# Fitting a nanobody to elongation factor 1-beta

How can a binder satisfy a surface where acidic side chains, exposed backbone and hydrophobic patches lie side by side? That is the problem posed by a site of strands and loops on elongation factor 1-beta from Cuniculiplasma.

Target sequence: MADVAITFSVLPEESDSDLNQMSEKIKGSLKDQCRISNLEIKEIAFGLKKISLEVVVRDDEGQQDKIEEILRGISGVGQVDAEDMSLV

Starting nanobody (VHH): QVKLEESGGGLVQAGGSLRLSCAASERTVSTYAMAWFRQAPGAEREFVAVIGSNGKLRYYADSVKGRFTISRDNAKVTVYLQMNNLKREDTAVYFCAVQVSKSLRLGEEDFDYWGQGTQVTVSS

A model of the two together, with the target as the first chain:
């Protein structure tokens, strides 16, 4: 089984959300599910920020959907999009 | 082709309220972010509010935060803008817009489909 890197865009429900706190919730929620290879807070527009999250999972059916469901279930998360997928 | 039709504009006294609606012609719009922009006479079109596809994400321009509320009804493929405590500076044509991109951006150039606009006039 090859591993896959998936990049997610995680946006808070409100523009003034504490993204450092959200980053810690993401790390906690994914701890036993996948490896986080990168997590950055990025600006998407003036005054608005998102979390760019790269994870590594086994190339198994349903892994992206599983991670998305976990992320969407975190309190304060407004939108989750998978932006990229590549073999590792 | 996506068509967007705004309604609910009109004349209102300062301190009053209006609710704008924007209906989309295609059900696929329920999977995209929807936004309101506005353009006052002689001004550039400016961002007002955006709502994510599932309704959880809601962002507002500073000038309207606390007074305006964006919402959506995906069964009707419709976005709403509840505008409370209206001020004279809120007078503008209000436009509904849709962004098909997965990476949310808030510039006028980042939105793919636009309505024709509805006039909101706030009298003193």
């Amino acid at each position: 089984m090859a591993d896959v890197a998936i990049t997610f865009s995680v946006l808070p429900e409100e523009s003034d959300s504490d993204l450092n706190q959200m980053s810690e919730k993401i790390k906690g929620s994914l701890k036993d599910q996948c490896r986080i290879s990168n997590l950055e807070i990025k600006e998407i527009a003036f005054g608005l920020k998102k979390i760019s999250l790269e994870v590594v999972v086994r190339d198994d059916e349903g892994q992206q959907d599983k991670i998305e469901e976990i992320l969407r279930g975190i309190s304060g998360v407004g939108q989750v999009d998978a932006e990229d997928m590549s073999l590792v | 082709q996506v068509k967007l039709e705004e309604s609910g504009g009109g004349l209102v006294q300062a301190g009053g309220s209006l609710r704008l609606s924007c209906a989309a012609s295609e059900r696929t719009v329920s999977t995209y972010a929807m936004a309101w922009f506005r353009q006052a006479p002689g001004a550039e079109r400016e961002f007002v509010a955006v709502i994510g596809s599932n309704g959880k994400l809601r962002y507002y321009a500073d000038s309207v935060k606390g007074r305006f509320t964006i919402s959506r009804d995906n069964a009707k493929v419709t976005v709403y803008l509840q505008m409370n405590n209206l001020k004279r500076e809120d007078t503008a044509v209000y436009f509904c817009a849709v962004q098909v991109s997965k990476s949310l951006r808030l510039g006028e150039e980042d939105f793919d489909y636009w309505g024709q606009g509805t006039q909101v006039t706030v009298s003193s």

Every structure and outcome here is computed, and none is measured in a laboratory. Each trial edits the running best, initially the starting design. Numbering is sequential along each chain, not by an antibody scheme, and residues are the binder's unless marked as the target's.

## Trial 1

Problem: In CDR2, Y59 hydrogen-bonds to the backbone of target P12 and rests against target E14, S15 and L48. What does Y59->P do?

Solution: Predicted affinity falls sharply, and no reliable pose emerges. Proline restricts the backbone and lacks an amide hydrogen, so it may distort this stretch.

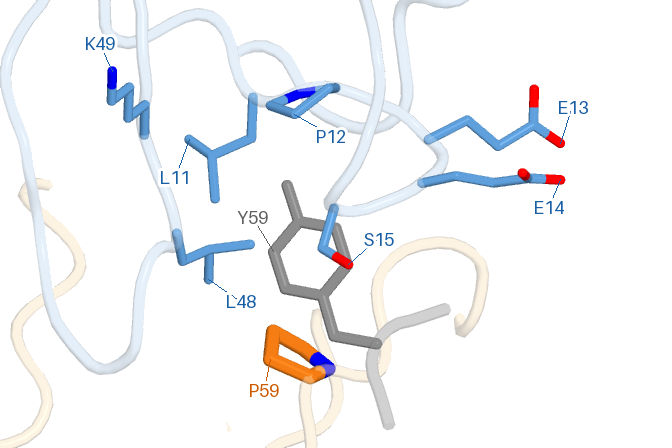
Y59->P, with the old side chain gray, the new one orange, and target residues including P12, E14, S15 and L48 blue. Each close-up shows one of several predicted models, with close polar atoms joined by dashes; the text counts only contacts that most of the models share.

## Trial 2

Problem: S53 in CDR2 grazes target Q79, while S103 in CDR3 hydrogen-bonds to target E83. How does S53->K + S103->N fare?

Solution: It ranks higher and becomes the running best. K53 lies against target Q79 and forms a salt bridge with target D81, while N103 touches target E83 without the hydrogen bond. Elsewhere, N54 bonds to the backbone of target G78, Y59 reaches target E13, and K65 pairs with target D16. Charge complementarity plausibly helps, though neither edit is tested alone.

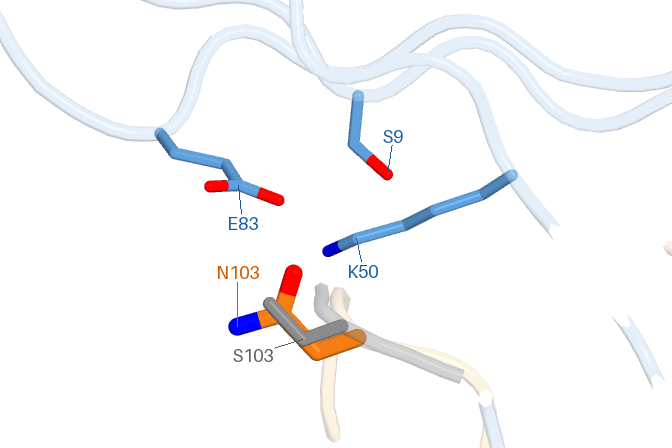
S103->N beside target S9, K50 and E83.

## Trial 3

Problem: R58 in CDR2 bonds backbone to backbone with target E13, and L104 in CDR3 contacts target L11. What follows from R58->K + L104->M?

Solution: Computed binding goes down. The new residues keep those contacts and K65 gains a hydrogen bond to target S15, but K56 loses its bond to the backbone of target R72 and Y59 leaves target E13. The cost may lie in these neighbouring changes.

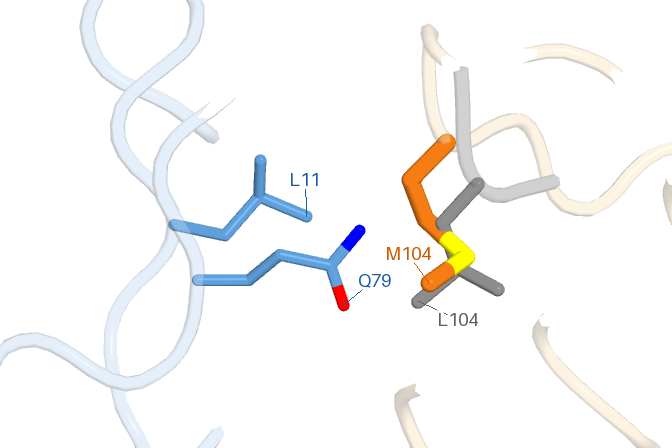
L104->M near target L11 and Q79.

## Trial 4

Problem: K56 in CDR2 touches target E13 and G78 and bonds to the backbone of target R72 and V77. Y59 lies along target P12 to S15 and L48. Where does K56->R + Y59->L rank?

Solution: Far lower, with no dependable placement. Arginine's broader tip might fit poorly where lysine meets the target backbone, but its effect cannot be separated from leucine's.

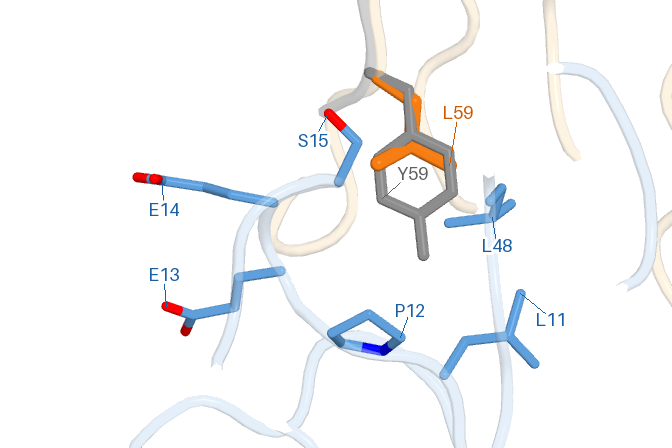
Y59->L with target L11 to S15 and L48.

## Trial 5

Problem: R58 and Y59 hydrogen-bond to the backbone of target E13 and P12, respectively. What happens with R58->L + Y59->L?

Solution: The pair is predicted to be strongly deleterious, and the docking becomes uncertain. Adjacent leucines may suit this polar stretch of the target poorly, though either could be responsible.

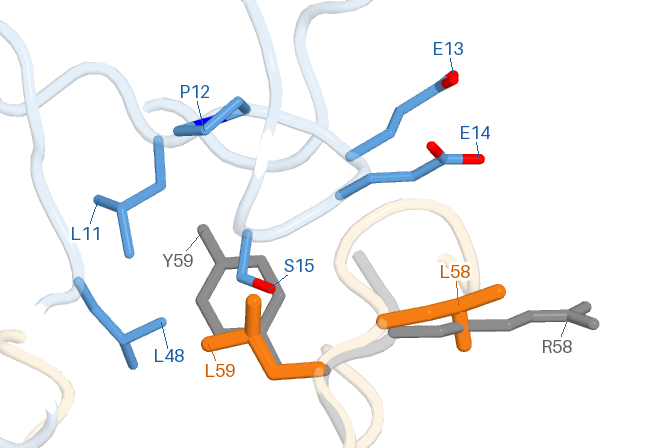
R58->L + Y59->L laid onto the earlier design's pose, near target P12, E13 and L48.

## Trial 6

Problem: L104 meets target L11 on a sheet that also carries acidic residues. How does L104->R compare?

Solution: It is far inferior by the score and has no trustworthy pose. Probably the target's leucine needs a nonpolar partner, and nearby acids cannot repay the cost of burying a charge against it.

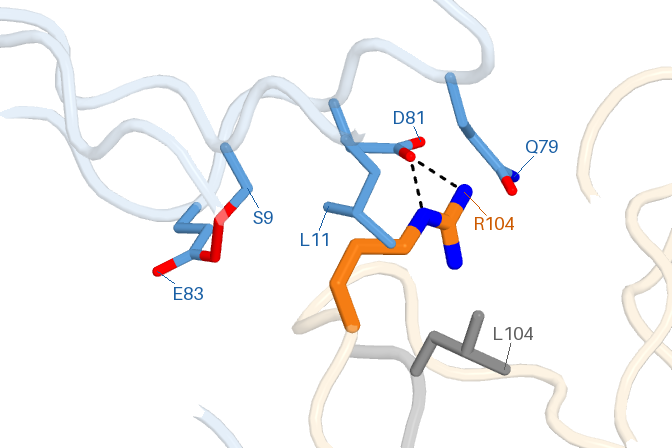
L104->R among target L11, Q79, D81 and E83.

## Trial 7

Problem: K53 contacts target Q79 and pairs with target D81, while Y59 leans on the loop bearing target E13 and E14. What comes of K53->G + Y59->D?

Solution: Computed binding drops steeply, leaving the arrangement unresolved. Glycine cannot make the salt bridge, and aspartate brings negative charge toward an acidic loop. Either could explain the result.

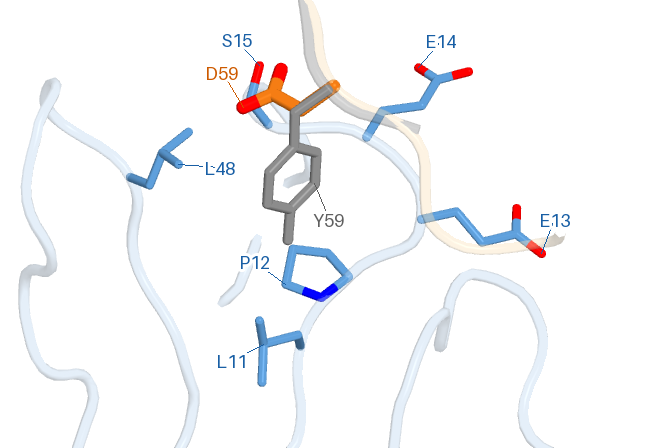
Y59->D laid onto the earlier design's pose, beside target E13, E14 and L48.

## Trial 8

Problem: K56 bonds to the backbone of target R72 and V77, and Y59 to that of target P12. What is the effect of K56->H + Y59->Q?

Solution: The variant ranks much lower and cannot be placed with confidence. Histidine is shorter than lysine and mostly uncharged, which may matter beside target E13, but glutamine could also contribute.

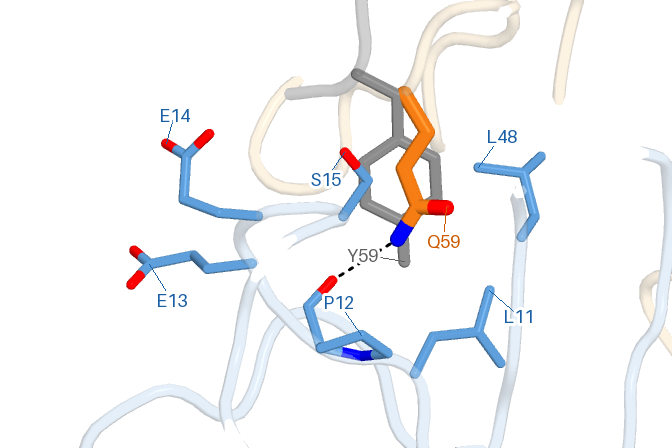
Y59->Q facing target P12 to S15 and L48.

## Trial 9

Problem: L57 in CDR2 sits against target L11 and G78, while Y59 covers target L48 and the nearby loop. How does L57->A + Y59->Q perform?

Solution: Predicted affinity falls a long way, and no clear binding mode remains. Alanine probably leaves target L11 less covered. However, Y59->Q is shared with the previous trial, so alanine cannot take the blame alone.

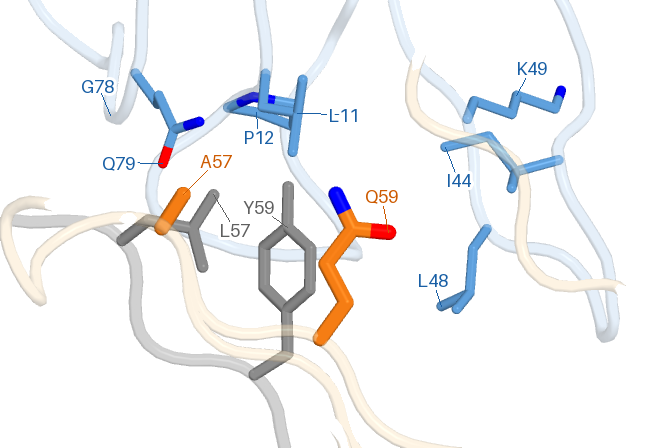
L57->A + Y59->Q near target L11, L48, G78 and Q79.

## Trial 10

Problem: R58 holds target E13 through a main-chain hydrogen bond. What does R58->F change?

Solution: It is predicted to be highly deleterious, with no settled pose. Phenylalanine offers the same backbone groups, so the contacts do not explain this. Arginine's charge may help near the acidic loop.

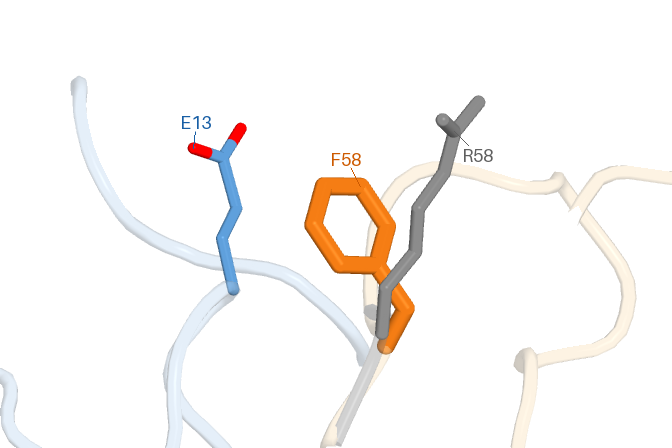
R58->F laid onto the earlier design's pose, beside target E13.

## Trial 11

Problem: L57 covers target L11 and G78. How does the similarly sized replacement L57->Q fare?

Solution: Computed binding goes far down, and the pose is unreliable. This lone edit suggests that the position needs nonpolar character, since an amide would give up water to face a hydrocarbon side chain.

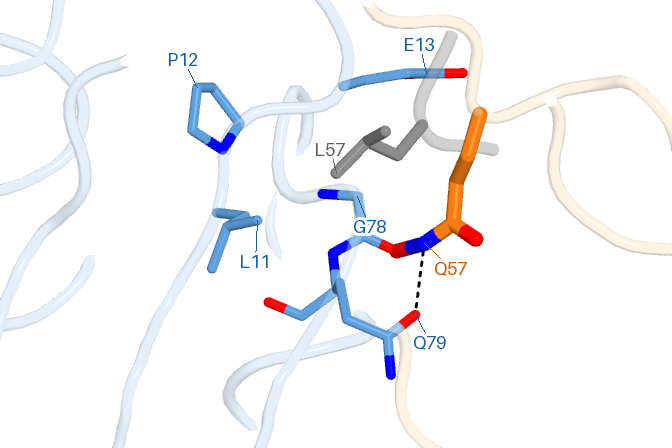
L57->Q with target L11, G78 and Q79.

## Trial 12

Problem: K102 in CDR3 only brushes target Q79, D81 and A82. What results from K102->Y?

Solution: The design is markedly inferior by the score, without a credible docking. Such light contacts hardly account for this, but lost attraction to target D81 or the ring's bulk might.

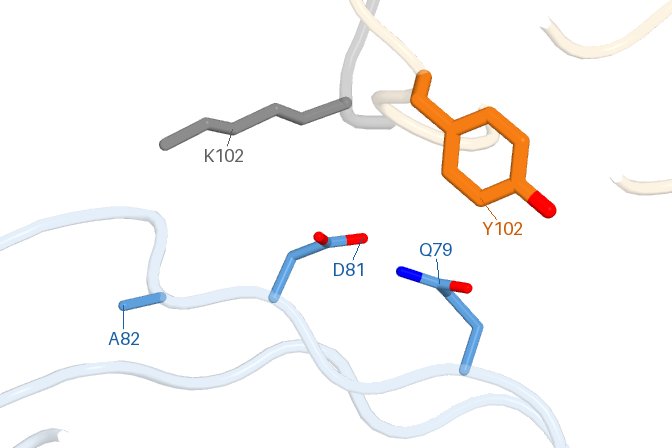
K102->Y next to target Q79, D81 and A82.

## Trial 13

Problem: Y59 bonds to the backbone of target P12 and contacts target E13, E14, S15 and L48. What does Y59->T do?

Solution: Predicted affinity rises greatly, making this the running best. T59 keeps only the contact with target L48. K53 gains a backbone hydrogen bond to target Q79, L57 also reaches that residue, and N103 bonds to target K50. Lost are the links from K56 to target R72, K65 to target D16, and L106 to target L48.

Small, beta-branched threonine favors strand geometry and may let the binder settle closer to the target's sheet. Tyrosine's contacts are evidently dispensable, so the earlier losses probably reflect the particular replacements or their partner edits.

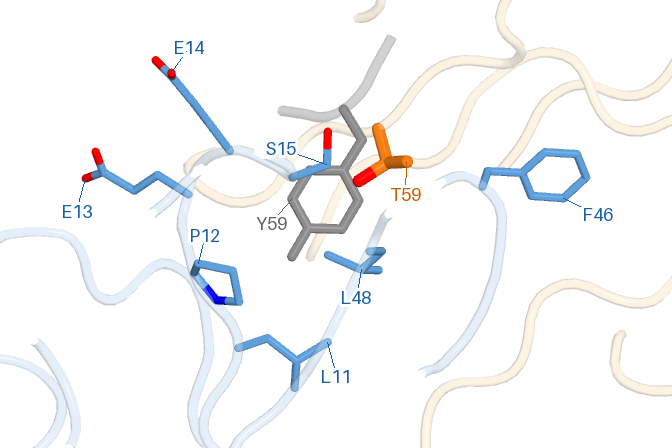
Y59->T beside target P12 to S15, F46 and L48.

## Trial 14

Problem: N54 in CDR2 bonds to the backbone of target G78, and R58 to that of target E13. Where does N54->D + R58->N rank?

Solution: Lower, and the pose shifts. D54 sits near the like charge of target E13, and N58 makes a backbone hydrogen bond to target S15. K56 moves from target G78 toward target E14 and S15, while K53 loses its hydrogen bond to target Q79 and its salt bridge to target D81. Both edits make CDR2 less positive, which likely suits this acidic surface poorly.

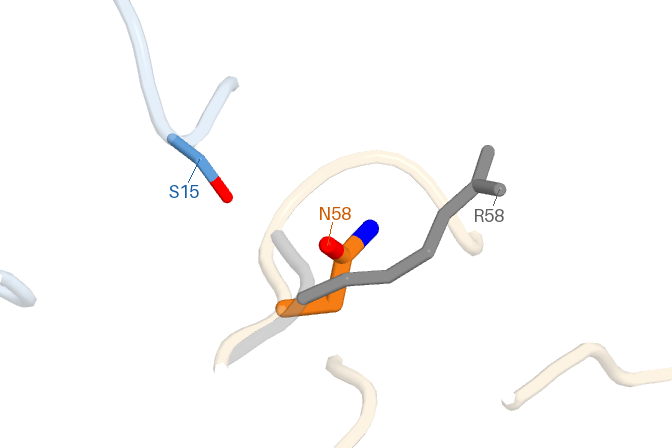
R58->N near target S15, with the old binder laid onto the new pose.

## Trial 15

Problem: K56 rests on target E13 and G78, and R105 in CDR3 skims target I44. What follows from K56->H + R105->F?

Solution: Computed binding goes down heavily, and no convincing complex forms. Every variant replacing K56 fares badly, which suggests that lysine matters, although each carries another edit.

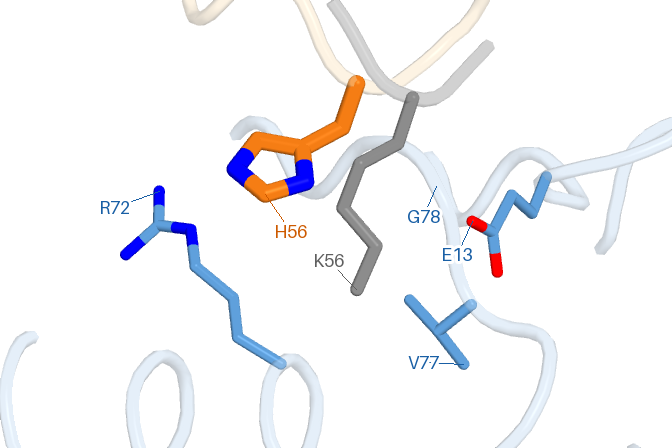
K56->H among target E13, R72, V77 and G78.

## Trial 16

Problem: N54 bonds to the backbone of target G78, while R105 has only glancing contact with target I44. How does N54->R + R105->Q compare?

Solution: It is superior by the score and becomes the running best. R54 trades the hydrogen bond for contact with target R72, despite their like charges, and Q105 still just grazes target I44. The contacts give no clear explanation. Added packing may outweigh the repulsion, but neither edit is isolated.

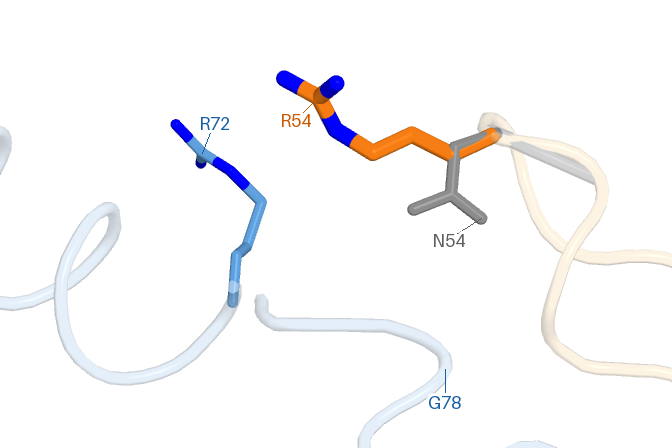
N54->R beside target R72 and G78.

## What this target wants

The overall best carries S53->K + N54->R + Y59->T + S103->N + R105->Q. It ranks far above the start, and its interface is predicted with confidence.

Final sequence: QVKLEESGGGLVQAGGSLRLSCAASERTVSTYAMAWFRQAPGAEREFVAVIGKRGKLRTYADSVKGRFTISRDNAKVTVYLQMNNLKREDTAVYFCAVQVSKNLQLGEEDFDYWGQGTQVTVSS

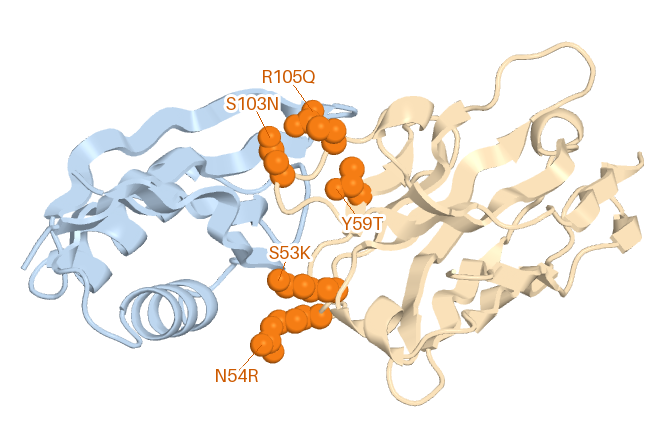
The final complex, with the target pale blue, the binder pale orange, and side chains that differ from the start as orange spheres.

The predictions favor a nonpolar centre. L57 and L104 cover target L11, L106 lies across target I44, A45 and F46, and framework F47 also meets target F46. Compact threonine at position 59, against target L48, gives the only gain traceable to a single edit.

Around this centre, they favor positive and polar side chains. K53 pairs with target D81, K102 lies against that same acid, K56 pairs with target E13, and N103 hydrogen-bonds to target K50. R58 holds the backbone of target E13, while R54 and Q105 are supported only as a pair.

They disfavor glutamine at 57, arginine at 104, proline at 59, and the aromatic replacements at 58 and 102. Paired edits also argue, less directly, against adding acids to CDR2 or removing its lysines.